The target was a translation initiation factor, or possibly a single domain of one, and the binder was an antibody Fv.

Target sequence: MKKKLISGFPSDIKESIELIEREAQKIVVTTEKRSYGKTVTLISGIEEEVAKGVLKNLKKKLGCGGTYKNGAIELQGDHRDKIKKILVEEGFKEENIEVE

Starting heavy and light chains: VH: EVQLQESGPSLVKPSQTLSLTCSVTGDSVTSRHWSWIRKFPGNKLEYMGYISFSGSTDYHPSLKSRISITRDTSKNQYYLQLNSVTTEDTATYYCARHSMPYWGQGTSVTVSS VL: DIVLTQSPATLSVTPGDSVSLSCRASQSVGSHLHWYQQKSHESPRLLIKYATTLESGIPSRFSGSGSGTDFTLSINSVETEDFGMYFCQQRKDTLRTFGGGTKLEIK

In silico complex, binder last:
């Protein structure tokens, strides 16, 4: 059975909306102190539907643990010096990324 | 455009509680960490603490026993309470977004009998 | 606790002089060191972020250098509007700290 490939309009429109949303997303990168003086990096403003893929790539590139909770990506350690470059490679606009 | 505005009393008696409000426009108190800072006579700045976008807080160690930072998301405001004030708490108090290019204009608070 | 030590405490200059202000951290803050100006009766104004990056709208006569523990704010040809207090701030810790400040005053 041929999978009904939508001739581009619904699929192209969805891809365009996702690209616009990714390019328009306001992203904040910050830190939070946890127990025993440990630091986590928090990334907010990434739409939940794309956050899983972004988290997977961040964990791989940074060599750290992480999870998605409370509307934010949480990474073990302080990764503020590297995050902006990685997110720009994912297609987010540098001008929309604020590192605190 | 992000704007912050402090409000509250300019005079507080020793042993009372200092309560200040920061009203935020152009951003959401749930999208950022938000800070309180004060400037003492003599031009020394002290970072007092912040409330995170999730509502958790962290405070300067010297203030932990008597400071509270809270928020009201429906009013887009966050608050400072400082208990048991002394004359050493006389300062100009600022609210600021955690990244700190955006500051309120500051409010002068005198603690005096 | 990260202590920031600014020197000198006061710097008296004539407009047109070039100056350097020092900030030293008690432990490495990497590039997480920021510079503020505060004029009388004004809120602090961010000048330099991440040790070296000029904030939008700040004149190019301001520049920052350094990393780790030793940082410098430079003002090339001081103008009359530059007099006031200068503070460094570390953002290595989520709880920020400020240096004690340098007062730039007219000679």
């Amino acid at each position: 059975m041929k999978k009904k490939l939508i001739s581009g309009f619904p699929s192209d429109i969805k891809e365009s909306i996702e690209l616009i949303e990714r390019e328009a997303q306001k992203i904040v990168v910050t830190t939070e102190k946890r127990s025993y003086g440990k630091t986590v990096t928090l990334i907010s403003g990434i739409e939940e539907e794309v956050a899983k893929g972004v988290l997977k790539n961040l964990k791989k590139k940074l060599g750290c643990g992480g999870t998605y909770k409370n509307g934010a990506i949480e990474l073990q350690g302080d990764h503020r010096d590297k995050i902006k470059k990685i997110l720009v490679e994912e297609g987010f606009k540098e001008e929309n990324i604020e590192v605190e | 455009e992000v704007q912050l505005q402090e409000s509250g009393p300019s005079l507080v008696k020793p042993s009372q509680t200092l309560s200040l409000t920061c009203s935020v426009t152009g951003d959401s108190v749930t999208s950022r960490h938000w800070s309180w800072i004060r400037k003492f006579p003599g031009n020394k700045l002290e970072y007092m603490g912040y409330i995170s976008f999730s509502g958790s807080t962290d405070y300067h160690p010297s203030l932990k026993s008597r400071i509270s930072i809270t928020r009201d998301t429906s009013k887009n405001q966050y608050y400072l309470q400082l208990n048991s004030v002394t004359t050493e708490d006389t300062a100009t108090y600022y609210c600021a977004r955690h990244s700190m290019p955006y500051w309120g204009q500051g409010t002068s608070v005198t603690v005096s009998s | 606790d990260i202590v920031l030590t600014q020197s000198p405490a006061t710097l008296s200059v004539t407009p047109g002089d070039s100056v350097s202000l020092s900030c030293r951290a008690s432990q490495s803050v990497g590039s997480h060191l920021h510079w503020y100006q505060q004029k009388s009766h004004e809120s602090p104004r961010l000048l330099i972020k991440y040790a070296t990056t000029l904030e939008s709208g700040i004149p190019s006569r301001f520049s920052g250098s350094g990393s780790g523990t030793d940082f410098t704010l430079s003002i090339n040809s001081v103008e009359t509007e530059d007099f006031g207090m200068y503070f460094c701030q570390q953002r290595k810790d989520t709880l920020r700290t400020f240096g004690g400040g340098t007062k730039l005053e007219i000679k």

The site lay across the target's strands and neighbouring loops. It combined a largely uncharged patch (V28, T30, T31, L42 and S44), a charged stretch (E32, K33 and R34), a loop bearing R80 and D81, and the acidic chain end (E98, V99 and E100). In the starting design, the heavy chain covered V28, T30 and L42 and reached E32 and E98, while the light chain met T31, R80, D81 and V99.

All structures and binding outcomes described here were computed predictions, and none was measured. Each variant was built on the best design so far, called the template, and compared with it. Binder residues are labelled heavy or light and numbered sequentially along each chain, without an antibody numbering scheme.

## Variant 1: light V29I

Light V29I was predicted to bind more weakly. The valine, in CDR-L1, had no stable contact with the target, and the variant could not be placed with confidence, so the contacts offered no explanation.

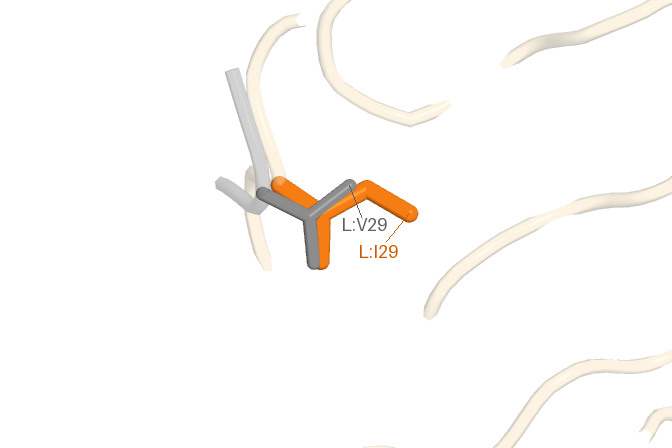
Light V29I, with the old side chain in gray and the new in orange; target residues, blue in other close-ups, were too distant to be drawn. The close-ups each come from a single predicted structure, whose polar contacts are dashed; the text goes by what most predictions agree on, which may be fewer bonds.

## Variant 2: heavy S56F + D58G + R97K

Heavy S56F + D58G + R97K gave a large predicted loss. In the template, heavy S56 hydrogen-bonded to target E32, heavy D58 grazed target K33, and heavy R97 formed a salt bridge with target E98. No reliable complex emerged for the variant. Phenylalanine cannot replace a serine hydrogen bond, but its effect could not be separated from those of the other substitutions.

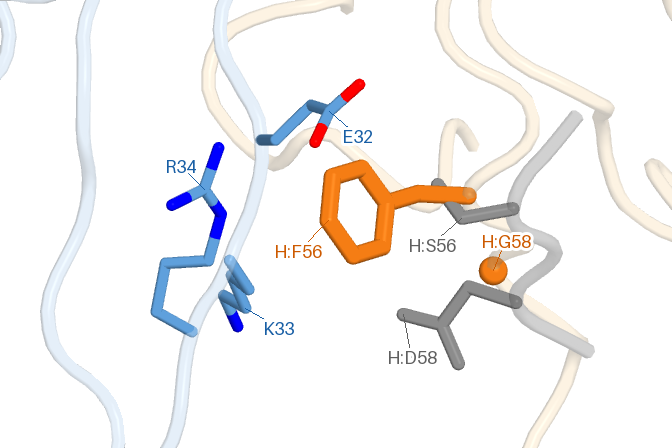
Heavy S56F + D58G beside target E32, K33 and R34.

## Variant 3: heavy S31R

Heavy S31R left predicted binding essentially unchanged and was not kept. The CDR-H1 serine brushed target V28 and S44, and the arginine made similarly marginal contact with Q25, S44 and G45, suggesting a tolerant position at the rim.

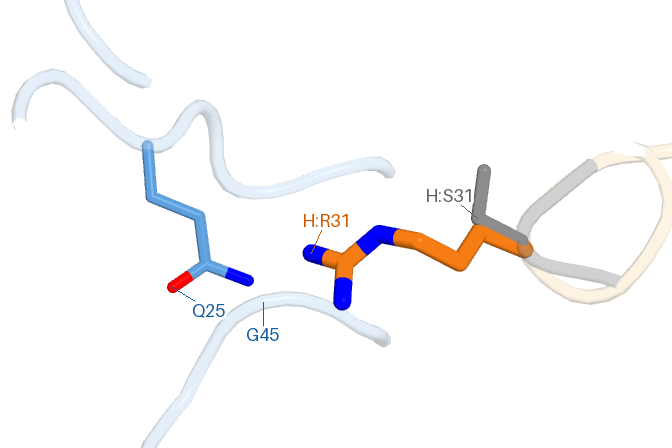
Heavy S31R near target Q25 and G45, with the old binder superimposed on the new pose.

## Variant 4: heavy F53M

Heavy F53M was predicted to bind more tightly and became the template. The CDR-H2 phenylalanine had rested against target L42 and A72, whereas methionine kept only L42. A flexible hydrophobic chain may have fitted this patch better than a rigid ring.

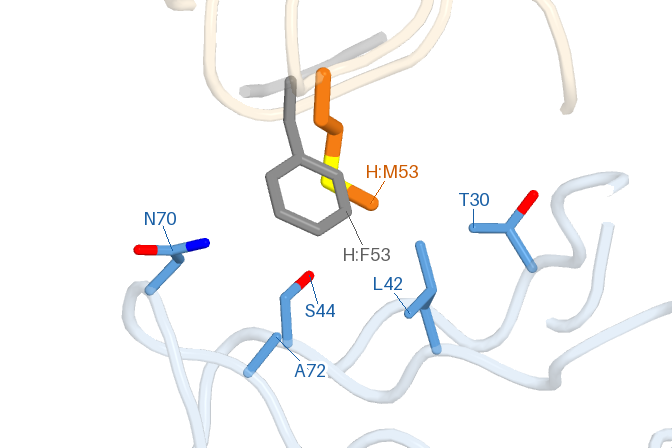
Heavy F53M among target T30, L42, S44, N70 and A72.

## Variant 5: heavy R32M + S54Q + H98R

Heavy R32M + S54Q + H98R produced a predicted loss. Methionine preserved the packing against target V28, while glutamine exchanged a hydrogen bond to target E32 for contact with N70. In CDR-H3, arginine replaced a hydrogen bond to target E100 with a salt bridge and also bonded to T30 and the T31 backbone. However, heavy H33 and light T94 lost their hydrogen bonds to target T31, and heavy M53 left L42. The new interactions may have come at the expense of established ones.

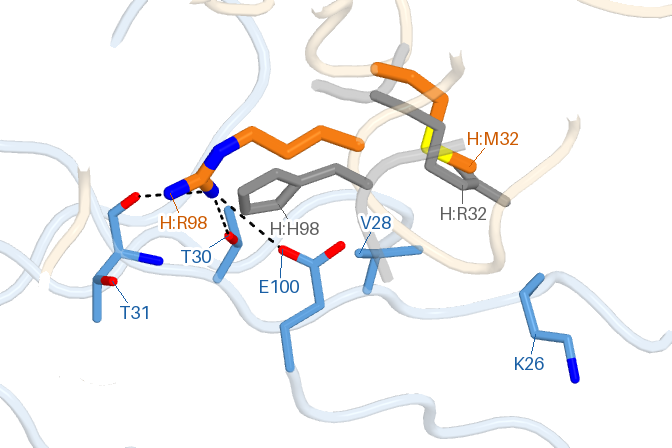
Heavy H98R + R32M with target K26, V28, T30, T31 and E100.

## Variant 6: heavy S56L + light S31A + H32R

Heavy S56L + light S31A + H32R was predicted to bind more weakly. Leucine lay against target E32 and R34 but gave up the hydrogen bond to E32, and alanine lost a faint contact with target D81. Light R32 gained a salt bridge to D81 and a bond to the target E100 backbone, yet brought its positive charge close to target R80. That repulsion or the missing E32 bond may have outweighed the additions.

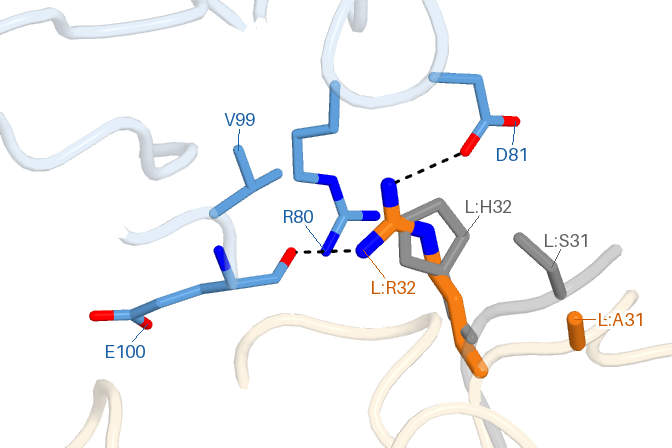
Light H32R + S31A with target R80, D81, V99 and E100.

## Variant 7: light H32Y

Light H32Y gave a predicted loss. Like histidine, tyrosine leaned on target R80 and hydrogen-bonded to D81, and it added packing and a backbone hydrogen bond at D81. These richer contacts did not account for the result.

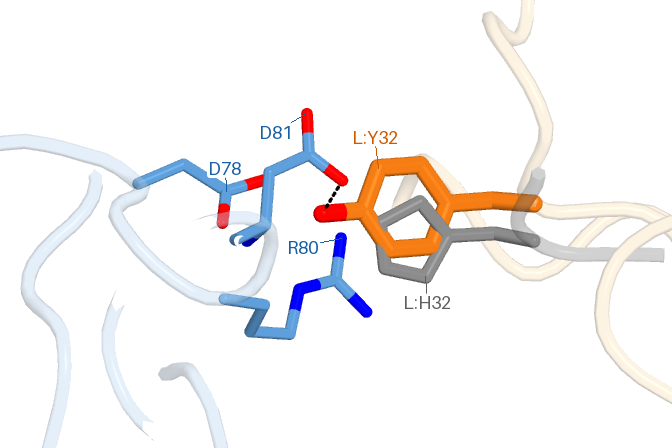
Light H32Y beside target D78, R80 and D81.

## Variant 8: light R91Y

With light R91Y, the Fv was predicted to bind more weakly. The backbone of this CDR-L3 residue remained bonded to target R80, and the new ring met target E100. Light Y50 also gained a hydrogen bond to target D81, and light R96 no longer lay near the like charge of R80. None of these changes was obviously harmful, leaving the cause unresolved.

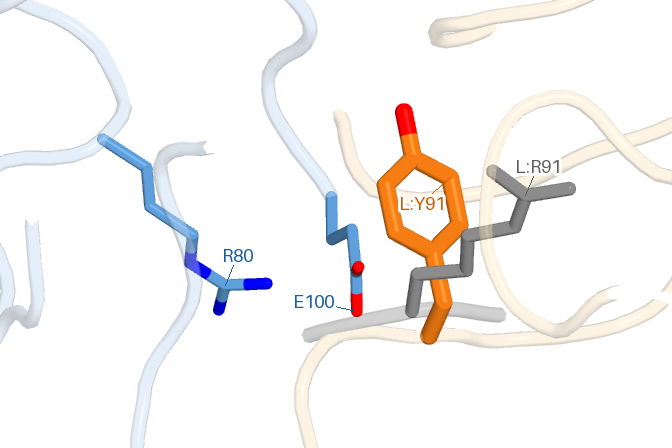
Light R91Y with target R80 and E100.

## Variant 9: light T94Y

Light T94Y caused a large predicted loss. The CDR-L3 threonine had hydrogen-bonded to target T31, and the variant had no dependable binding arrangement. The ring was plausibly too bulky for a position so close to the target strand.

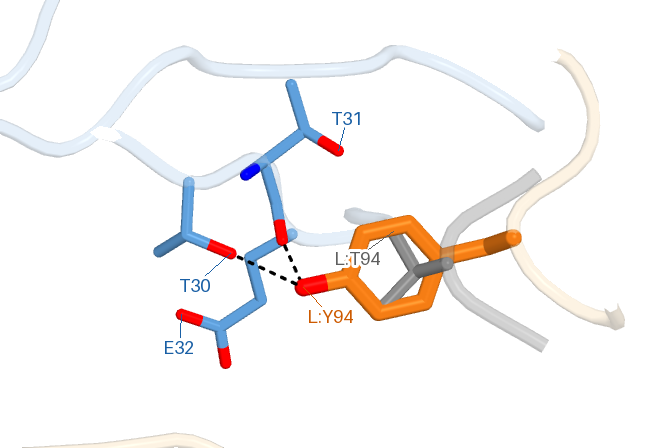
Light T94Y beside target T30, T31 and E32.

## Variant 10: heavy R32I + S54K + light Y50E

Heavy R32I + S54K + light Y50E was predicted to bind more weakly. Isoleucine retained target V28 and added T30. Lysine replaced a hydrogen bond to target E32 with salt bridges to E32 and E74, but also approached the positive R34. Glutamate abandoned the tyrosine's packing against target V99 and only skimmed E100. Removing a ring and adding an acid beside the acidic chain end was one possible cause.

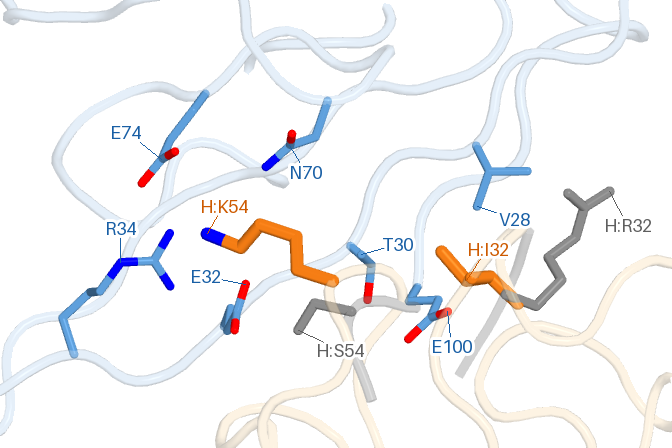
Heavy S54K + R32I with target V28, T30, E32, R34, N70 and E74.

## Variant 11: light Y50W

Light Y50W brought a predicted gain and was carried forward. Both aromatic residues at this CDR-L2 position lay against target V99, so the benefit may have come from the broader indole covering that hydrophobic side chain more fully.

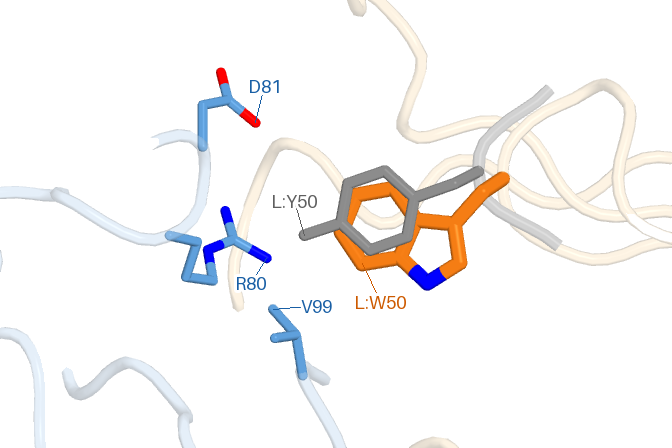
Light Y50W with target R80, D81 and V99.

## Variant 12: heavy M53F + S54T + light H32Y

Heavy M53F + S54T + light H32Y was predicted to bind much more weakly. Phenylalanine regained target A72, threonine touched N70 instead of bonding to E32, and tyrosine kept R80 but lost the bond to D81. Heavy R32 also lost a salt bridge to target E100, and heavy S52 its contact with E32. Reversing heavy F53M probably contributed, as may the loosened hold on E32.

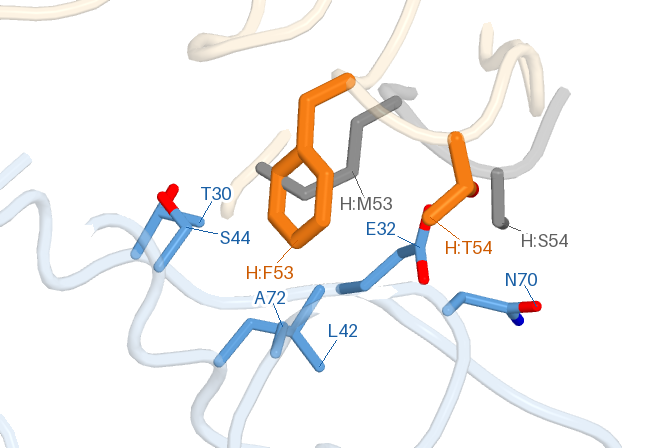
Heavy M53F + S54T among target T30, E32, L42, N70 and A72.

## Variant 13: heavy S54T + S56N + light R96H

Heavy S54T + S56N + light R96H yielded a predicted gain, and all three substitutions entered the template. Both heavy residues preserved the serines' hydrogen bonds to target E32, and asparagine also packed against it. Light H96 made no persistent contact, removing a positive charge from beside target R80. Closer enclosure of E32 and reduced repulsion were both plausible, though neither was isolated.

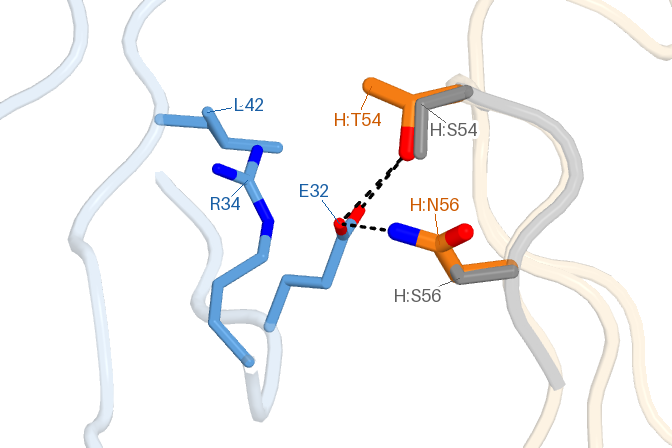
Heavy S56N + S54T with target E32, R34 and L42.

## Variant 14: light R91K

Light R91K resulted in a predicted loss. The backbone bond to target R80 survived, but heavy M100 lost contact with target E98, and light T94 packed against target T31 instead of hydrogen-bonding to it. Since tyrosine had also fared worse here, arginine may have supported the surrounding loops in a way that charge or bulk alone could not.

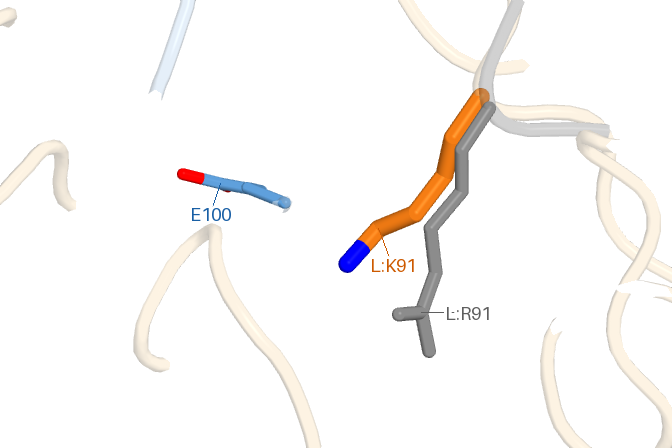
Light R91K near target E100.

## Variant 15: heavy S99K

Heavy S99K was predicted to bind far more weakly. The CDR-H3 serine had nestled against target E100, whereas lysine scarcely reached E98 or E100 and formed no salt bridge. Heavy M100 again lost E98, and light T94 its bond to target T31. Small size appeared to matter more here than complementary charge.

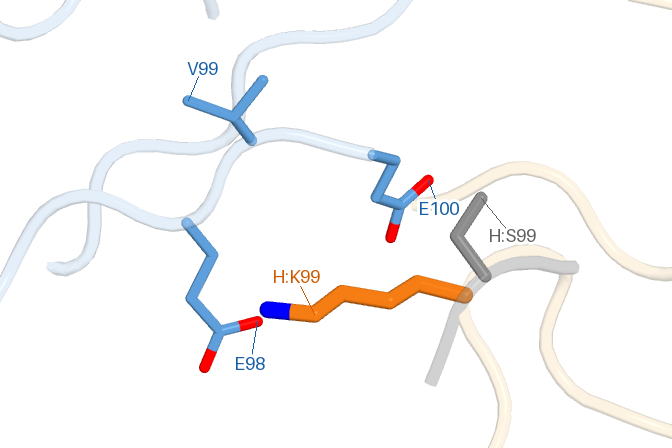
Heavy S99K beside target E98, V99 and E100.

## Variant 16: heavy P101K + light V29I + H32Y

Heavy P101K + light V29I + H32Y was predicted to bind more tightly and became the template. Neither heavy 101 nor light 29 steadily touched the target before or after, and light Y32 kept target R80 while losing the bond to D81. Elsewhere, heavy Y50 gained packing against target E32 and a hydrogen bond to the K33 backbone, and heavy D58 settled against K33. Heavy N56 and M100 lost packing contacts, and light T94 lost its hydrogen bond to target T31.

Both light substitutions had been unfavorable alone on earlier templates, but heavy P101K was never tested separately. The predicted gain therefore belonged to the combination, perhaps through a shift in how the Fv sat.

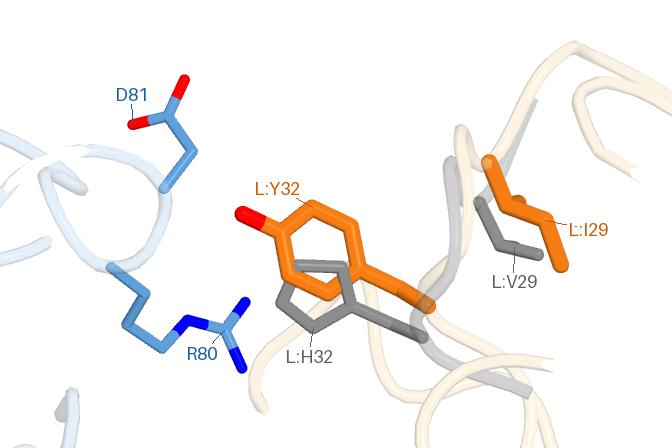
Light H32Y + V29I with target R80 and D81.

## Variant 17: heavy Y50L + M53L + light E55L

Heavy Y50L + M53L + light E55L led to a predicted loss. Heavy L50 retained neither of the tyrosine's interactions with target E32 and K33, and light T94 lost its packing against T31 and E32. Heavy L53 still met target L42, while light 55 had no stable contact in either form. Removal of the tyrosine was thus the likeliest, though unproven, cause.

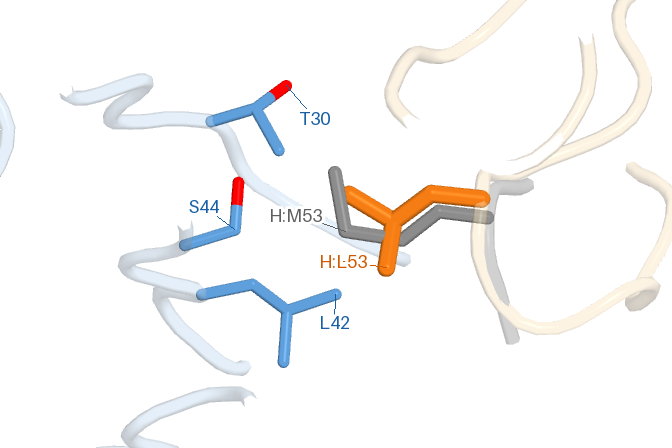
Heavy M53L with target T30, L42 and S44.

## Variant 18: light Y32F

Light Y32F made no appreciable difference to predicted binding, and the template was retained. Both rings rested against target R80, suggesting that the hydroxyl contributed little in this setting.

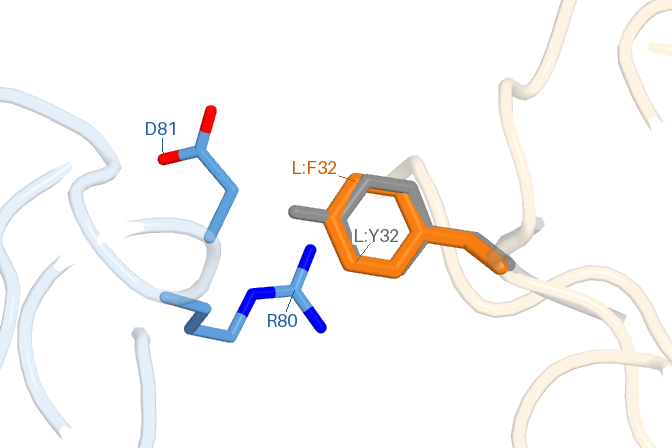
Light Y32F beside target R80 and D81.

## The resulting design and the target's preferences

Variant 16 was the best design overall and was predicted to bind far more tightly than the starting Fv. It carried heavy F53M + S54T + S56N + P101K and light V29I + H32Y + Y50W + R96H, and its interface was modelled with confidence.

Final sequences: VH: EVQLQESGPSLVKPSQTLSLTCSVTGDSVTSRHWSWIRKFPGNKLEYMGYISMTGNTDYHPSLKSRISITRDTSKNQYYLQLNSVTTEDTATYYCARHSMKYWGQGTSVTVSS VL: DIVLTQSPATLSVTPGDSVSLSCRASQSIGSYLHWYQQKSHESPRLLIKWATTLESGIPSRFSGSGSGTDFTLSINSVETEDFGMYFCQQRKDTLHTFGGGTKLEIK

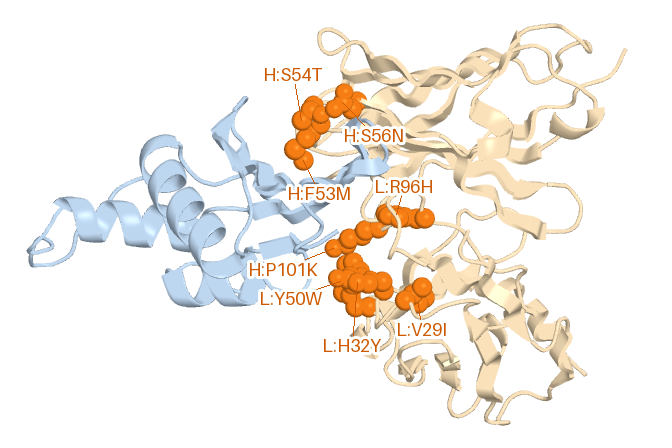
The whole final complex, with the target in pale blue, the binder in pale orange and side chains that differ from the start as orange spheres.

On the heavy chain, the predictions favored compact hydrogen-bonding residues (S52, T54 and N56) around target E32, a tyrosine at 50 reaching the K33 backbone, and a flexible hydrophobic residue at 53 against L42. Heavy H33 covered target T30 and bonded to the T31 backbone. The target's acidic end was held by salt bridges from heavy R32 and R97, with a small residue at heavy 99 against E100.

On the light chain, they favored a broad aromatic at 50 over target V99, a compact residue at 94 along T31 to K33, and arginine at 91, whose backbone joined that of light K92 in bonding to target R80. A ring at light 32 suited R80, although the merit of tyrosine over histidine remained uncertain.

Predicted losses accompanied bulky residues at light 94 or heavy 99 and either replacement of light R91. In combined variants, they also accompanied long side chains at heavy 54, hydrophobic ones at heavy 56, removal of the ring at position 50 of either chain, and added positive charge beside target R80. Overall, the predictions favored preserving close fit over simply adding salt bridges.